The target is an HPt domain-containing protein from Tessaracoccus, possibly just one domain of it.

Target sequence: MRASFSGGETADIDQFVAERRERVATTAISELRAAEAAELPALLHRLAGKLDSFGLPMAGEAVRELLGDLPGEASELSRRAHRIAALLSSEVAS

Starting nanobody (VHH), numbered sequentially along the chain: QVQLVESGGGLVQAEGSLRLSCLVSGDIPVYIYLGWYRQAPGKQREFVARISLFGRIRYADSVRGRFTISKDNSKKTLYLQMGSLQPEDTAVYYCRLEQPSDYWGQGTQVTVSS

Computed backbone of the complex, before any changes:
């Protein structure tokens, strides 16, 4: 954990939150890009609430939309999962 | 950068129809919503209709059944087909692309006369 902040307690909390958010996003991006279609229902279920909880609600909403459209063709599900990973990359950088 | 340009507004009689277009140009990012909002004189900007990343559509209750949102990815254009127009639909209509950063068009005026 990085401890060097000027500005006191609020800045320390903000950095902790940002670092945790980034870790959750990085893990989710990797999982979404690597998942086989058969793994996606379980993965999307786990991510559906988790992304909101860690300050990634736009990706969370996209996950819930894909989860609600299951089942589907494997190649299409994989493409949509990769688009969620792209959205997540953009969201965490903001 | 992405740009949004609305067109198709104008003056129309009550019960008439109008189709709005929003050309999305530039490097179009992955987005969560692409949609239409409107602002009548003296009122807050309000939601009209949107299409999500995967194509799910939602409408405000006030326009459901009368307006149809659609998009043409090859033309990079979002549409709003407005039917059964009433004077209460008079507003400036704005196109919005929602990703982590919001992008708005300049707006197009729709005026519905009685």
């Amino acid at each position: 954990m990085r401890a060097s902040f000027s500005g006191g307690e609020t800045a320390d909390i903000d950095q902790f939150v940002a670092e945790r958010r980034e870790r959750v996003a990085t893990t989710a991006i990797s999982e979404l890009r690597a998942a086989e279609a058969a793994e996606l229902p379980a993965l999307l279920h786990r991510l559906a609430g988790k992304l909101d909880s860690f300050g990634l609600p736009m990706a969370g909403e996209a996950v819930r939309e894909l989860l609600g459209d299951l089942p589907g063709e494997a190649s299409e599900l994989s493409r949509r999962a990769h688009r969620i990973a792209a959205l997540l990359s953009s969201e965490v950088a903001s | 950068q992405v740009q949004l340009v609305e067109s198709g507004g104008g003056l129309v009689q009550a019960e008439g129809s109008l189709r709005l277009s929003c050309l999305v140009s530039g490097d179009i990012p992955v987005y969560i919503y692409l949609g239409w909002y409107r602002q009548a004189p003296g009122k807050q900007r309000e939601f009209v209709a949107r299409i999500s990343l995967f194509g799910r559509i939602r409408y405000a209750d006030s326009v459901r059944g009368r307006f149809t949102i659609s998009k043409d990815n090859s033309k990079k254009t979002l549409y709003l087909q407005m039917g059964s127009l009433q004077p209460e639909d008079t507003a400036v209509y704005y196109c919005r692309l929602e990703q982590p950063s919001d992008y708005w068009g300049q707006g197009t005026q729709v005026t519905v006369s009685s």

All structures and outcomes here are computed rather than measured, so a change in binding means a change in how a structure prediction model rates that variant's interface.

Round 1 makes the mutation I57T in the nanobody's CDR2, and it is predicted to impair binding severely compared with the starting design, which serves as the reference. Ile57 has no steady contact with the target, yet with threonine there the model cannot place the nanobody with any confidence. The contacts don't explain this. One possibility is that the larger, nonpolar isoleucine helps support the neighbouring stretch of CDR2 that does touch the target. The mutation is dropped.

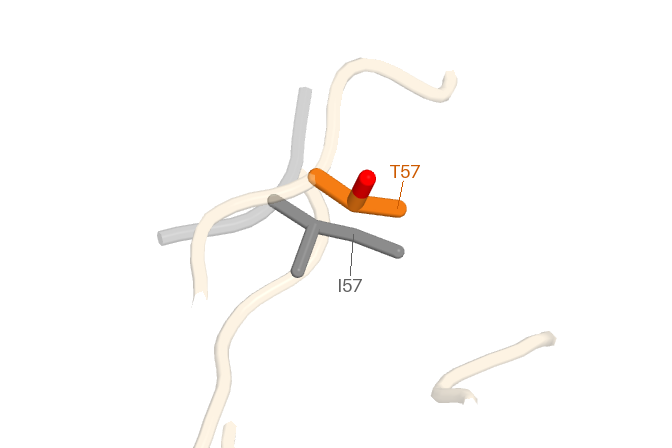
Close-up of I57T, with the old side chain in gray and the new one in orange; target residues are blue in these views, but none is near enough to appear here. Each close-up shows one of several predicted models, with close polar atoms joined by dashes; the discussion ignores those that don't recur across predictions.

Round 2 tries Y33P in CDR1, which is also predicted to impair binding heavily. The nanobody's Tyr33 lies against the target's Glu61 and hydrogen-bonds to it, whereas the proline variant has no reliable docked position. It is tempting to blame the missing hydrogen bond, but proline also removes the backbone NH and restricts the backbone's angles. A disturbance to the shape of CDR1 could therefore be the cause, and this result doesn't show that tyrosine itself is needed. The reference is unchanged.

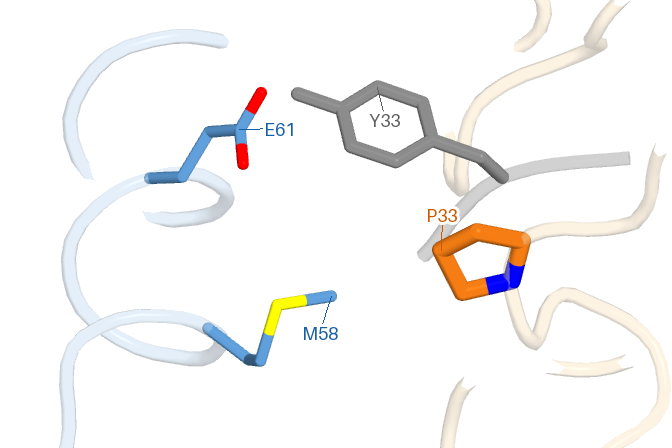
Y33P beside the target's Met58 and Glu61.

In round 3, R56P in CDR2 is predicted to impair binding by a wide margin. Arg56 rests on the target's Glu65, makes a backbone hydrogen bond to it and forms a salt bridge with the target's Asp69. With proline, no convincing complex emerges. A long, positively charged side chain is a natural partner for this acidic patch, and proline offers neither the reach nor the charge. It may also bend the loop away from Glu65. Arginine stays.

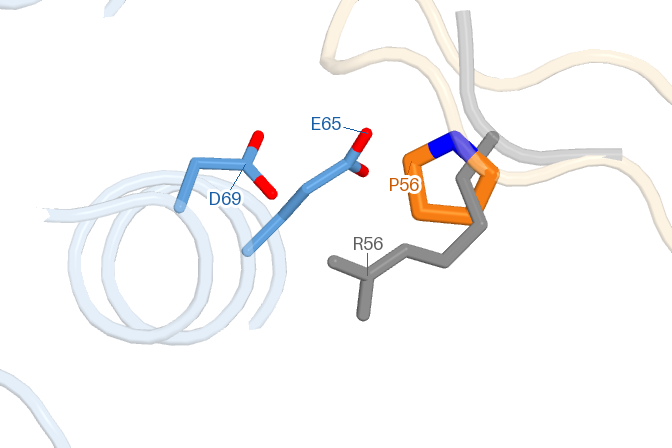
R56P, laid onto the reference pose, with the target's Glu65 and Asp69.

Round 4 brings I32Y in CDR1, and the prediction is that it badly impairs binding. The nanobody's Ile32 sits against the target's Met58 and Ala62, a nonpolar surface well suited to an aliphatic side chain. The tyrosine variant fails to settle into a dependable pose. My reading is that a rigid ring tipped with a hydroxyl is too bulky for the space, so that it would hold the two surfaces apart. It is not kept.

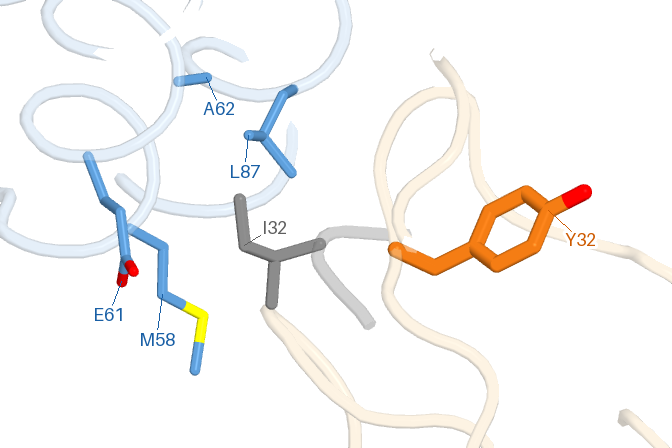
I32Y, superimposed on the reference pose, near the target's Met58, Glu61, Ala62 and Leu87.

Round 5 tests F54Y in CDR2. Small as the change is, it is predicted to impair binding drastically. Phe54 nestles among the target's Glu65, Arg80 and Ile84, and once it becomes tyrosine the model is unsure where the nanobody belongs. Glutamate and arginine have nonpolar stems, so together with isoleucine they can make a good seat for a phenyl ring. The added hydroxyl needs both room and a hydrogen-bonding partner, and it may lack one or the other there. Phenylalanine is retained.

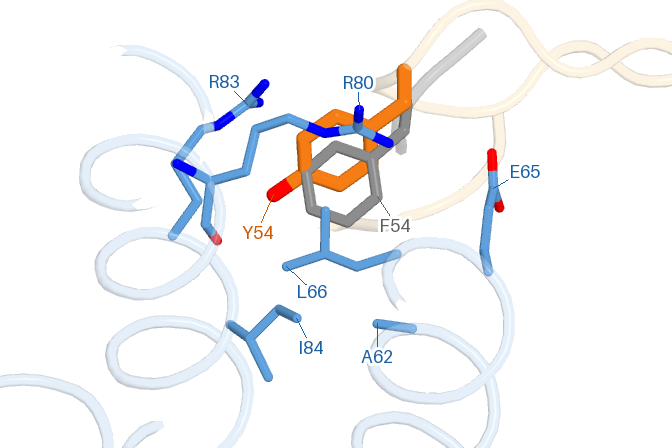
F54Y, laid onto the reference pose, among the target's Ala62, Glu65, Leu66, Arg80, Arg83 and Ile84.

With V30D in round 6, the CDR1 mutation is predicted to impair binding sharply. The nanobody's Val30 leans on the target's Leu87, a simple hydrophobic contact, while the aspartate version gives no trustworthy arrangement of the two proteins. Pressing a carboxylate against leucine means stripping water from a charge with little to compensate, which is the likely problem. Valine remains in the reference.

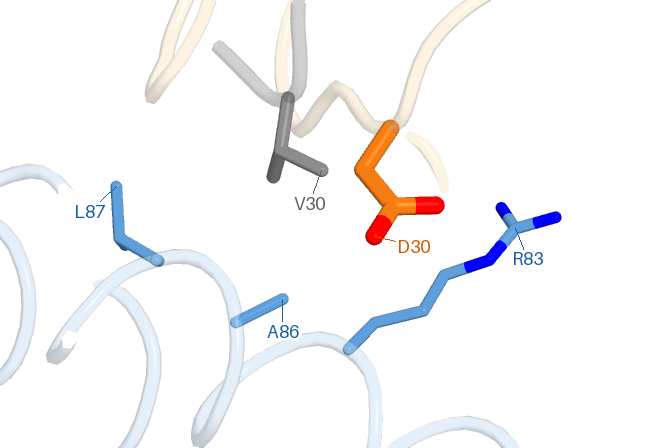
V30D next to the target's Arg83, Ala86 and Leu87.

Round 7 combines F54L in CDR2 with P100S in CDR3, and the pair is predicted to impair binding greatly. In the reference, Phe54 contacts the target's Glu65, Arg80 and Ile84, and Pro100 lies against the target's Met58, Ser90 and Glu91. The double mutant cannot be docked with confidence. Leucine keeps the hydrophobic character of position 54 but loses the broad, flat ring, while serine gives up proline's nonpolar surface and its stiffness. Either could be responsible, and this round can't separate them. Both are discarded.

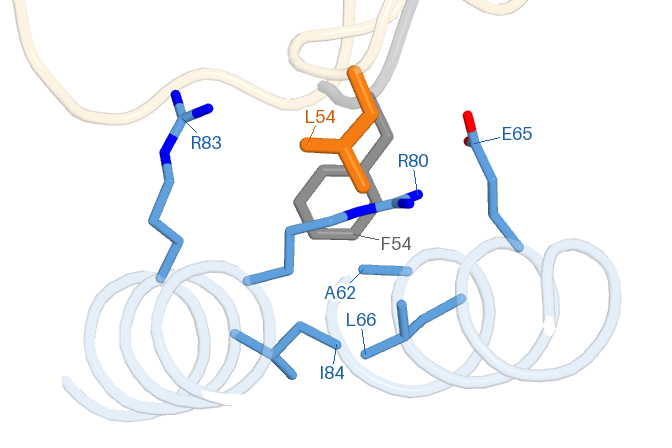
F54L from the double mutant, laid onto the reference pose, with target residues including Glu65, Leu66, Arg80 and Ile84.

Round 8 changes that same CDR2 position alone, with F54Q, and binding is predicted to be strongly impaired. The ring's packing against the target's Glu65, Arg80 and Ile84 gives way to an uncertain pose. Glutamine might look like a reasonable partner for charged neighbours, but it is thin, flexible and polar. The result suggests that this site rewards filling with nonpolar surface more than it rewards potential hydrogen bonds. The starting design is still the reference.

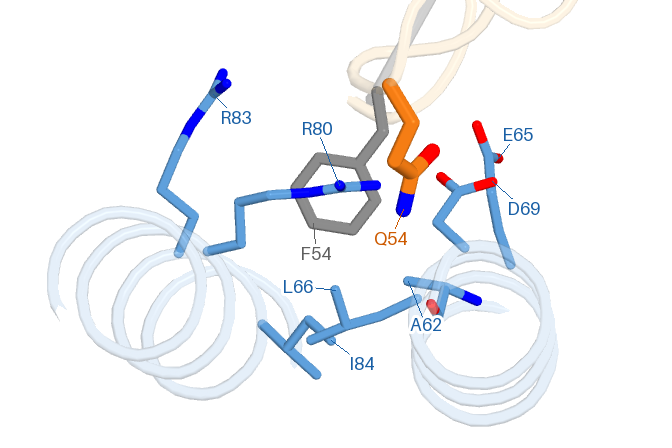
F54Q, superimposed on the reference pose, with target residues including Glu65, Asp69, Arg80, Arg83 and Ile84.

Round 9 reverses a charge in CDR2 with R58D, which is predicted to improve binding. Neither arginine nor aspartate at the nanobody's position 58 makes a steady contact with the target, so the visible changes are elsewhere. The nanobody's Arg56 trades its salt bridge with the target's Asp69 for bridges with Glu61 and Glu65, and Val30 now reaches the target's Ala86 as well. Perhaps removing a nearby positive charge lets Arg56 and its loop sit differently, although the contacts don't establish a mechanism. The R58D design becomes the reference.

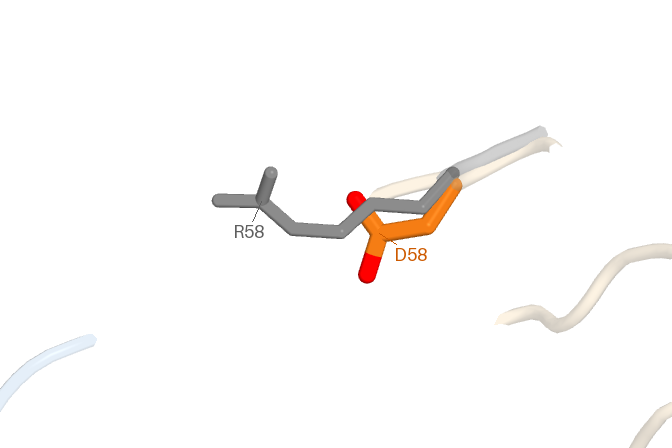
Close-up of R58D, with no target residue close enough to be drawn.

Round 10 applies Y31D to CDR1 of the new reference, and a large impairment of binding is predicted. Tyr31 only grazes the target's Leu87, yet the aspartate variant has no well-defined bound position. So slight a contact hardly accounts for the size of the effect. The ring may help organize CDR1, or a negative charge may be unwelcome between the nanobody's hydrophobic residues 30 and 32. Tyrosine is kept.

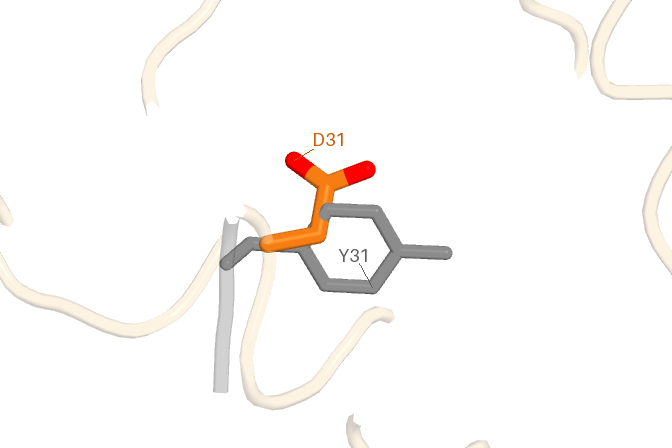
Close-up of Y31D, where no target residue lies within drawing range.

In round 11 the mutation is L53G, in CDR2, and it is predicted to impair binding profoundly. The nanobody's Leu53 lies along the target's Arg83, whose long aliphatic stem can serve as a packing surface. With glycine, the model finds no credible way to seat the nanobody. Glycine removes the side chain altogether and loosens the backbone right beside Phe54, so lost packing and a floppier loop could both contribute. The reference stands.

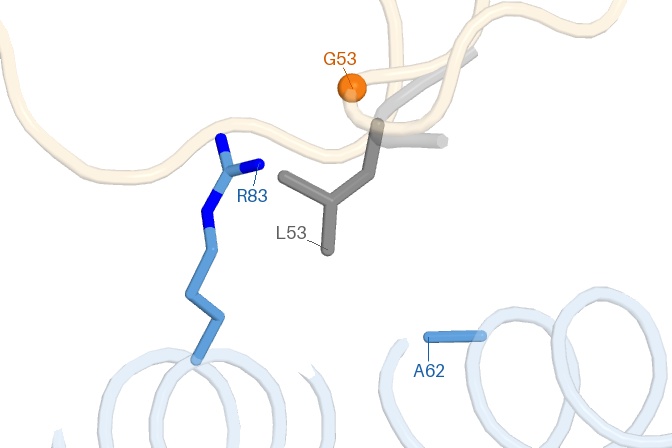
L53G, laid onto the reference pose, with the target's Ala62 and Arg83.

R56L, the CDR2 mutation in round 12, is predicted to impair binding very substantially. In the current reference, Arg56 forms salt bridges with the target's Glu61 and Glu65 and keeps its backbone hydrogen bond to Glu65. Leucine leaves the complex poorly defined. Unlike proline, it preserves an ordinary backbone, so this result points more directly at the side chain. A shorter, greasy residue is probably a poor match for a surface lined with carboxylates. Arg56 is carried on.

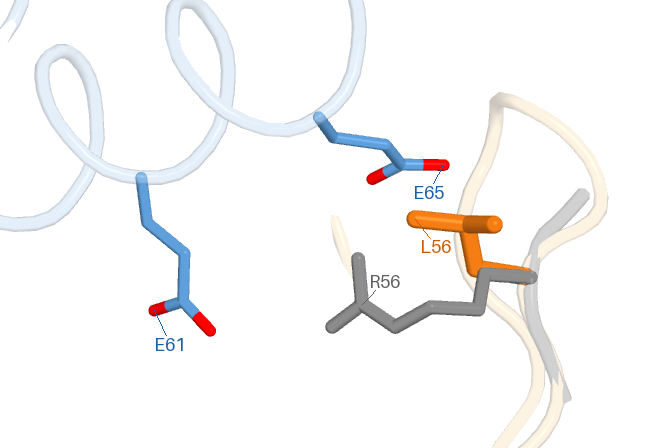
R56L, superimposed on the reference pose, facing the target's Glu61 and Glu65.

Round 13 retries F54Y, now with Asp58 in the nanobody, and again it is predicted to impair binding severely. In this reference Phe54 is surrounded by the target's Ala62, Glu65, Leu66, Arg80 and Ile84, and its backbone hydrogen-bonds to Glu65. The tyrosine version once more yields no dependable complex. Seeing the same outcome in two backgrounds strengthens the inference that this is a snug, largely nonpolar pocket with no place for a hydroxyl. The mutation is set aside.

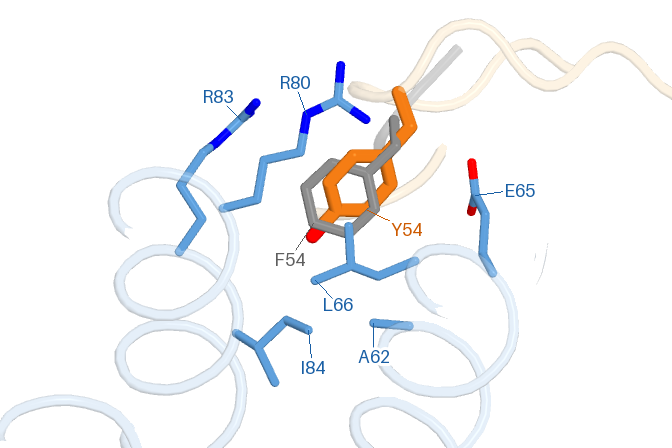
F54Y in the Asp58 background, laid onto the reference pose, amid the target's Ala62, Glu65, Leu66, Arg80, Arg83 and Ile84.

Round 14 returns to CDR1 with I32L, and this is predicted to improve binding. The nanobody's Leu32 keeps the contacts that isoleucine made with the target's Met58 and Ala62, and it also packs against Glu61. The two side chains have the same size and similar hydrophobicity, but leucine branches one carbon farther from the backbone. That shape seems to follow the target helix better, without the bulk that tyrosine brought. The reference now carries both R58D and I32L.

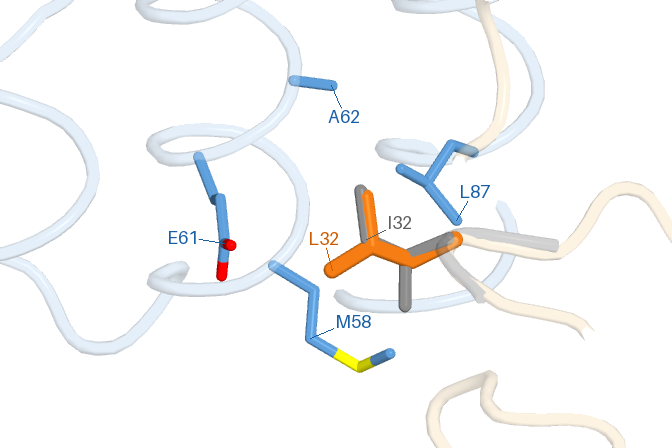
I32L against the target's Met58, Glu61, Ala62 and Leu87.

For V30I in CDR1, tried in round 15, predicted binding is essentially unchanged. Isoleucine touches the target's Ala86 and Leu87 just as valine does. Elsewhere, the nanobody's Phe54 picks up a contact with the target's Arg83, while Arg56 loses its salt bridges with Glu61 and Glu65. Taken with the aspartate result, this suggests that position 30 needs a nonpolar side chain but gains nothing from an extra carbon. It also cautions against treating any particular Arg56 salt bridge as essential. With no clear advantage to the mutation, Val30 stays.

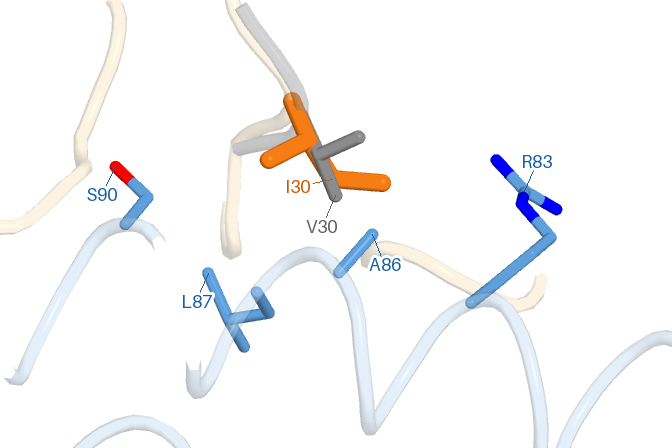
V30I alongside the target's Arg83, Ala86, Leu87 and Ser90.

Round 16 pairs Y33S in CDR1 with Q99S in CDR3, and together they are predicted to improve binding. Tyr33 packs and hydrogen-bonds with the target's Glu61 in the reference, whereas Ser33 has no steady target contact. Gln99 hydrogen-bonds to the target's Ser90, whereas Ser99 only brushes Met58. The gains appear at other nanobody positions: Arg50 regains a salt bridge with Glu61 seen in the starting design, Glu98 likewise returns to the target's Met58, and Gly55 makes a backbone hydrogen bond to Glu65. Against that, Arg56 loses its salt bridge with Glu65, and Pro100 its contact with the target's Ser94.

Smaller side chains may give the surrounding residues room to settle, but neither mutation can be credited alone. The result does show that Tyr33's hydrogen bond is dispensable in this background, which makes a backbone effect the likelier explanation for Y33P. Both serines go into the reference.

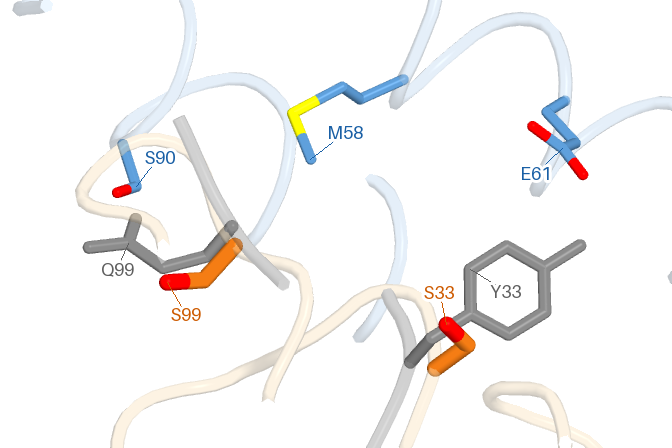
Y33S and Q99S with the target's Met58, Glu61 and Ser90.

Round 17 introduces L32F in CDR1 along with R50T in CDR2, a combination predicted to impair binding dramatically. The nanobody's Leu32 fits against the target's Met58, Glu61 and Ala62, and Arg50 forms a salt bridge with Glu61. With both replaced, the model has no firm placement for the nanobody. Phenylalanine may crowd position 32, as tyrosine seemed to, and threonine is too short and uncharged to stand in for arginine. The blame can't be divided between them, and neither is kept.

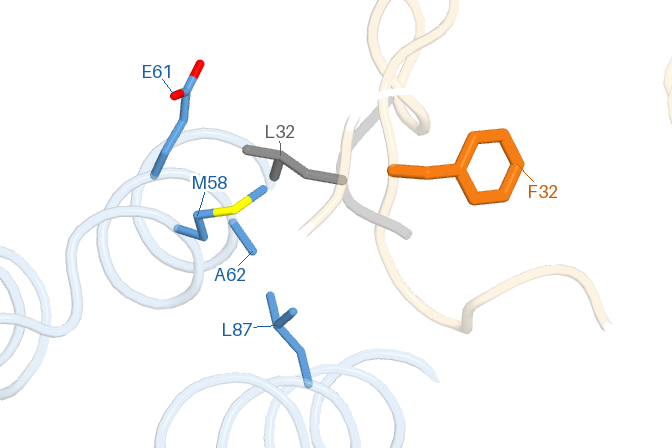
L32F from the double mutant, near the target's Met58, Glu61, Ala62 and Leu87.

Round 18 tries F54V in CDR2, which is predicted to impair binding to a large degree. Phe54 here contacts the target's Glu65, Leu66, Arg80, Arg83 and Ile84 and hydrogen-bonds to Glu65 through its backbone, while the valine variant has no reliable bound pose. Valine is nonpolar but far too short to occupy the same space. Together with the tyrosine and glutamine results, this implies that the pocket selects for size and shape as well as hydrophobicity. Phenylalanine stays.

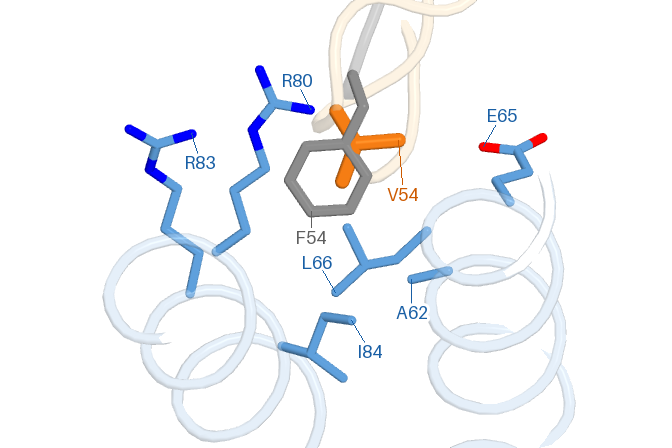
F54V among the target's Ala62, Glu65, Leu66, Arg80, Arg83 and Ile84.

The best design overall is the round 16 reference, carrying I32L, Y33S, R58D and Q99S. It is predicted to bind far better than the starting nanobody, and its interface is modelled with confidence.

Final sequence: QVQLVESGGGLVQAEGSLRLSCLVSGDIPVYLSLGWYRQAPGKQREFVARISLFGRIDYADSVRGRFTISKDNSKKTLYLQMGSLQPEDTAVYYCRLESPSDYWGQGTQVTVSS

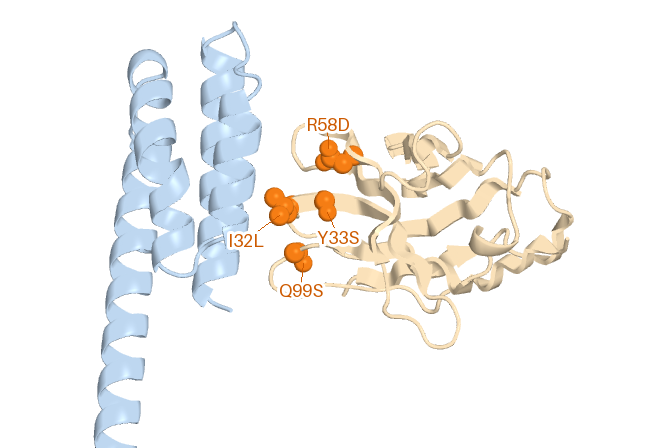
The whole final complex, with the target in pale blue, the nanobody in pale orange and the side chains that differ from the start as orange spheres.

Against this helical face of the target, the predictions favor a nanobody anchored by CDR2. They call for phenylalanine at position 54, in the pocket formed by the target's Glu65, Leu66, Arg80, Arg83 and Ile84, with Leu53 beside it on the target's Arg83. The target's acidic Glu61 and Glu65 are met by the nanobody's Arg50 and Arg56, which pair with Glu61, and by hydrogen bonds to Glu65 from Ser52 and the backbone of residues 54 to 56. The case for a long, positive side chain is clearer at 56, since Arg50 was only changed as part of a pair.

In CDR1, the predictions favor aliphatic side chains: valine or isoleucine at 30 for the target's Ala86 and Leu87, and leucine at 32 for its Met58, Glu61 and Ala62. In CDR3, Glu98 and Pro100 cover the target's Met58, with the proline also reaching Ser90 and Glu91, though neither was tested alone. Serines at 33 and 99 are favored as a pair, and aspartate is preferred to arginine at 58. The changes to avoid are a smaller or more polar residue at 54, an aromatic ring at 32, aspartate at 30 or 31, glycine at 53, proline at 33, and proline or leucine at 56. Ile57 and Tyr31 are best left in place too, because the modelled binding depends on them even though they make little or no contact with the target.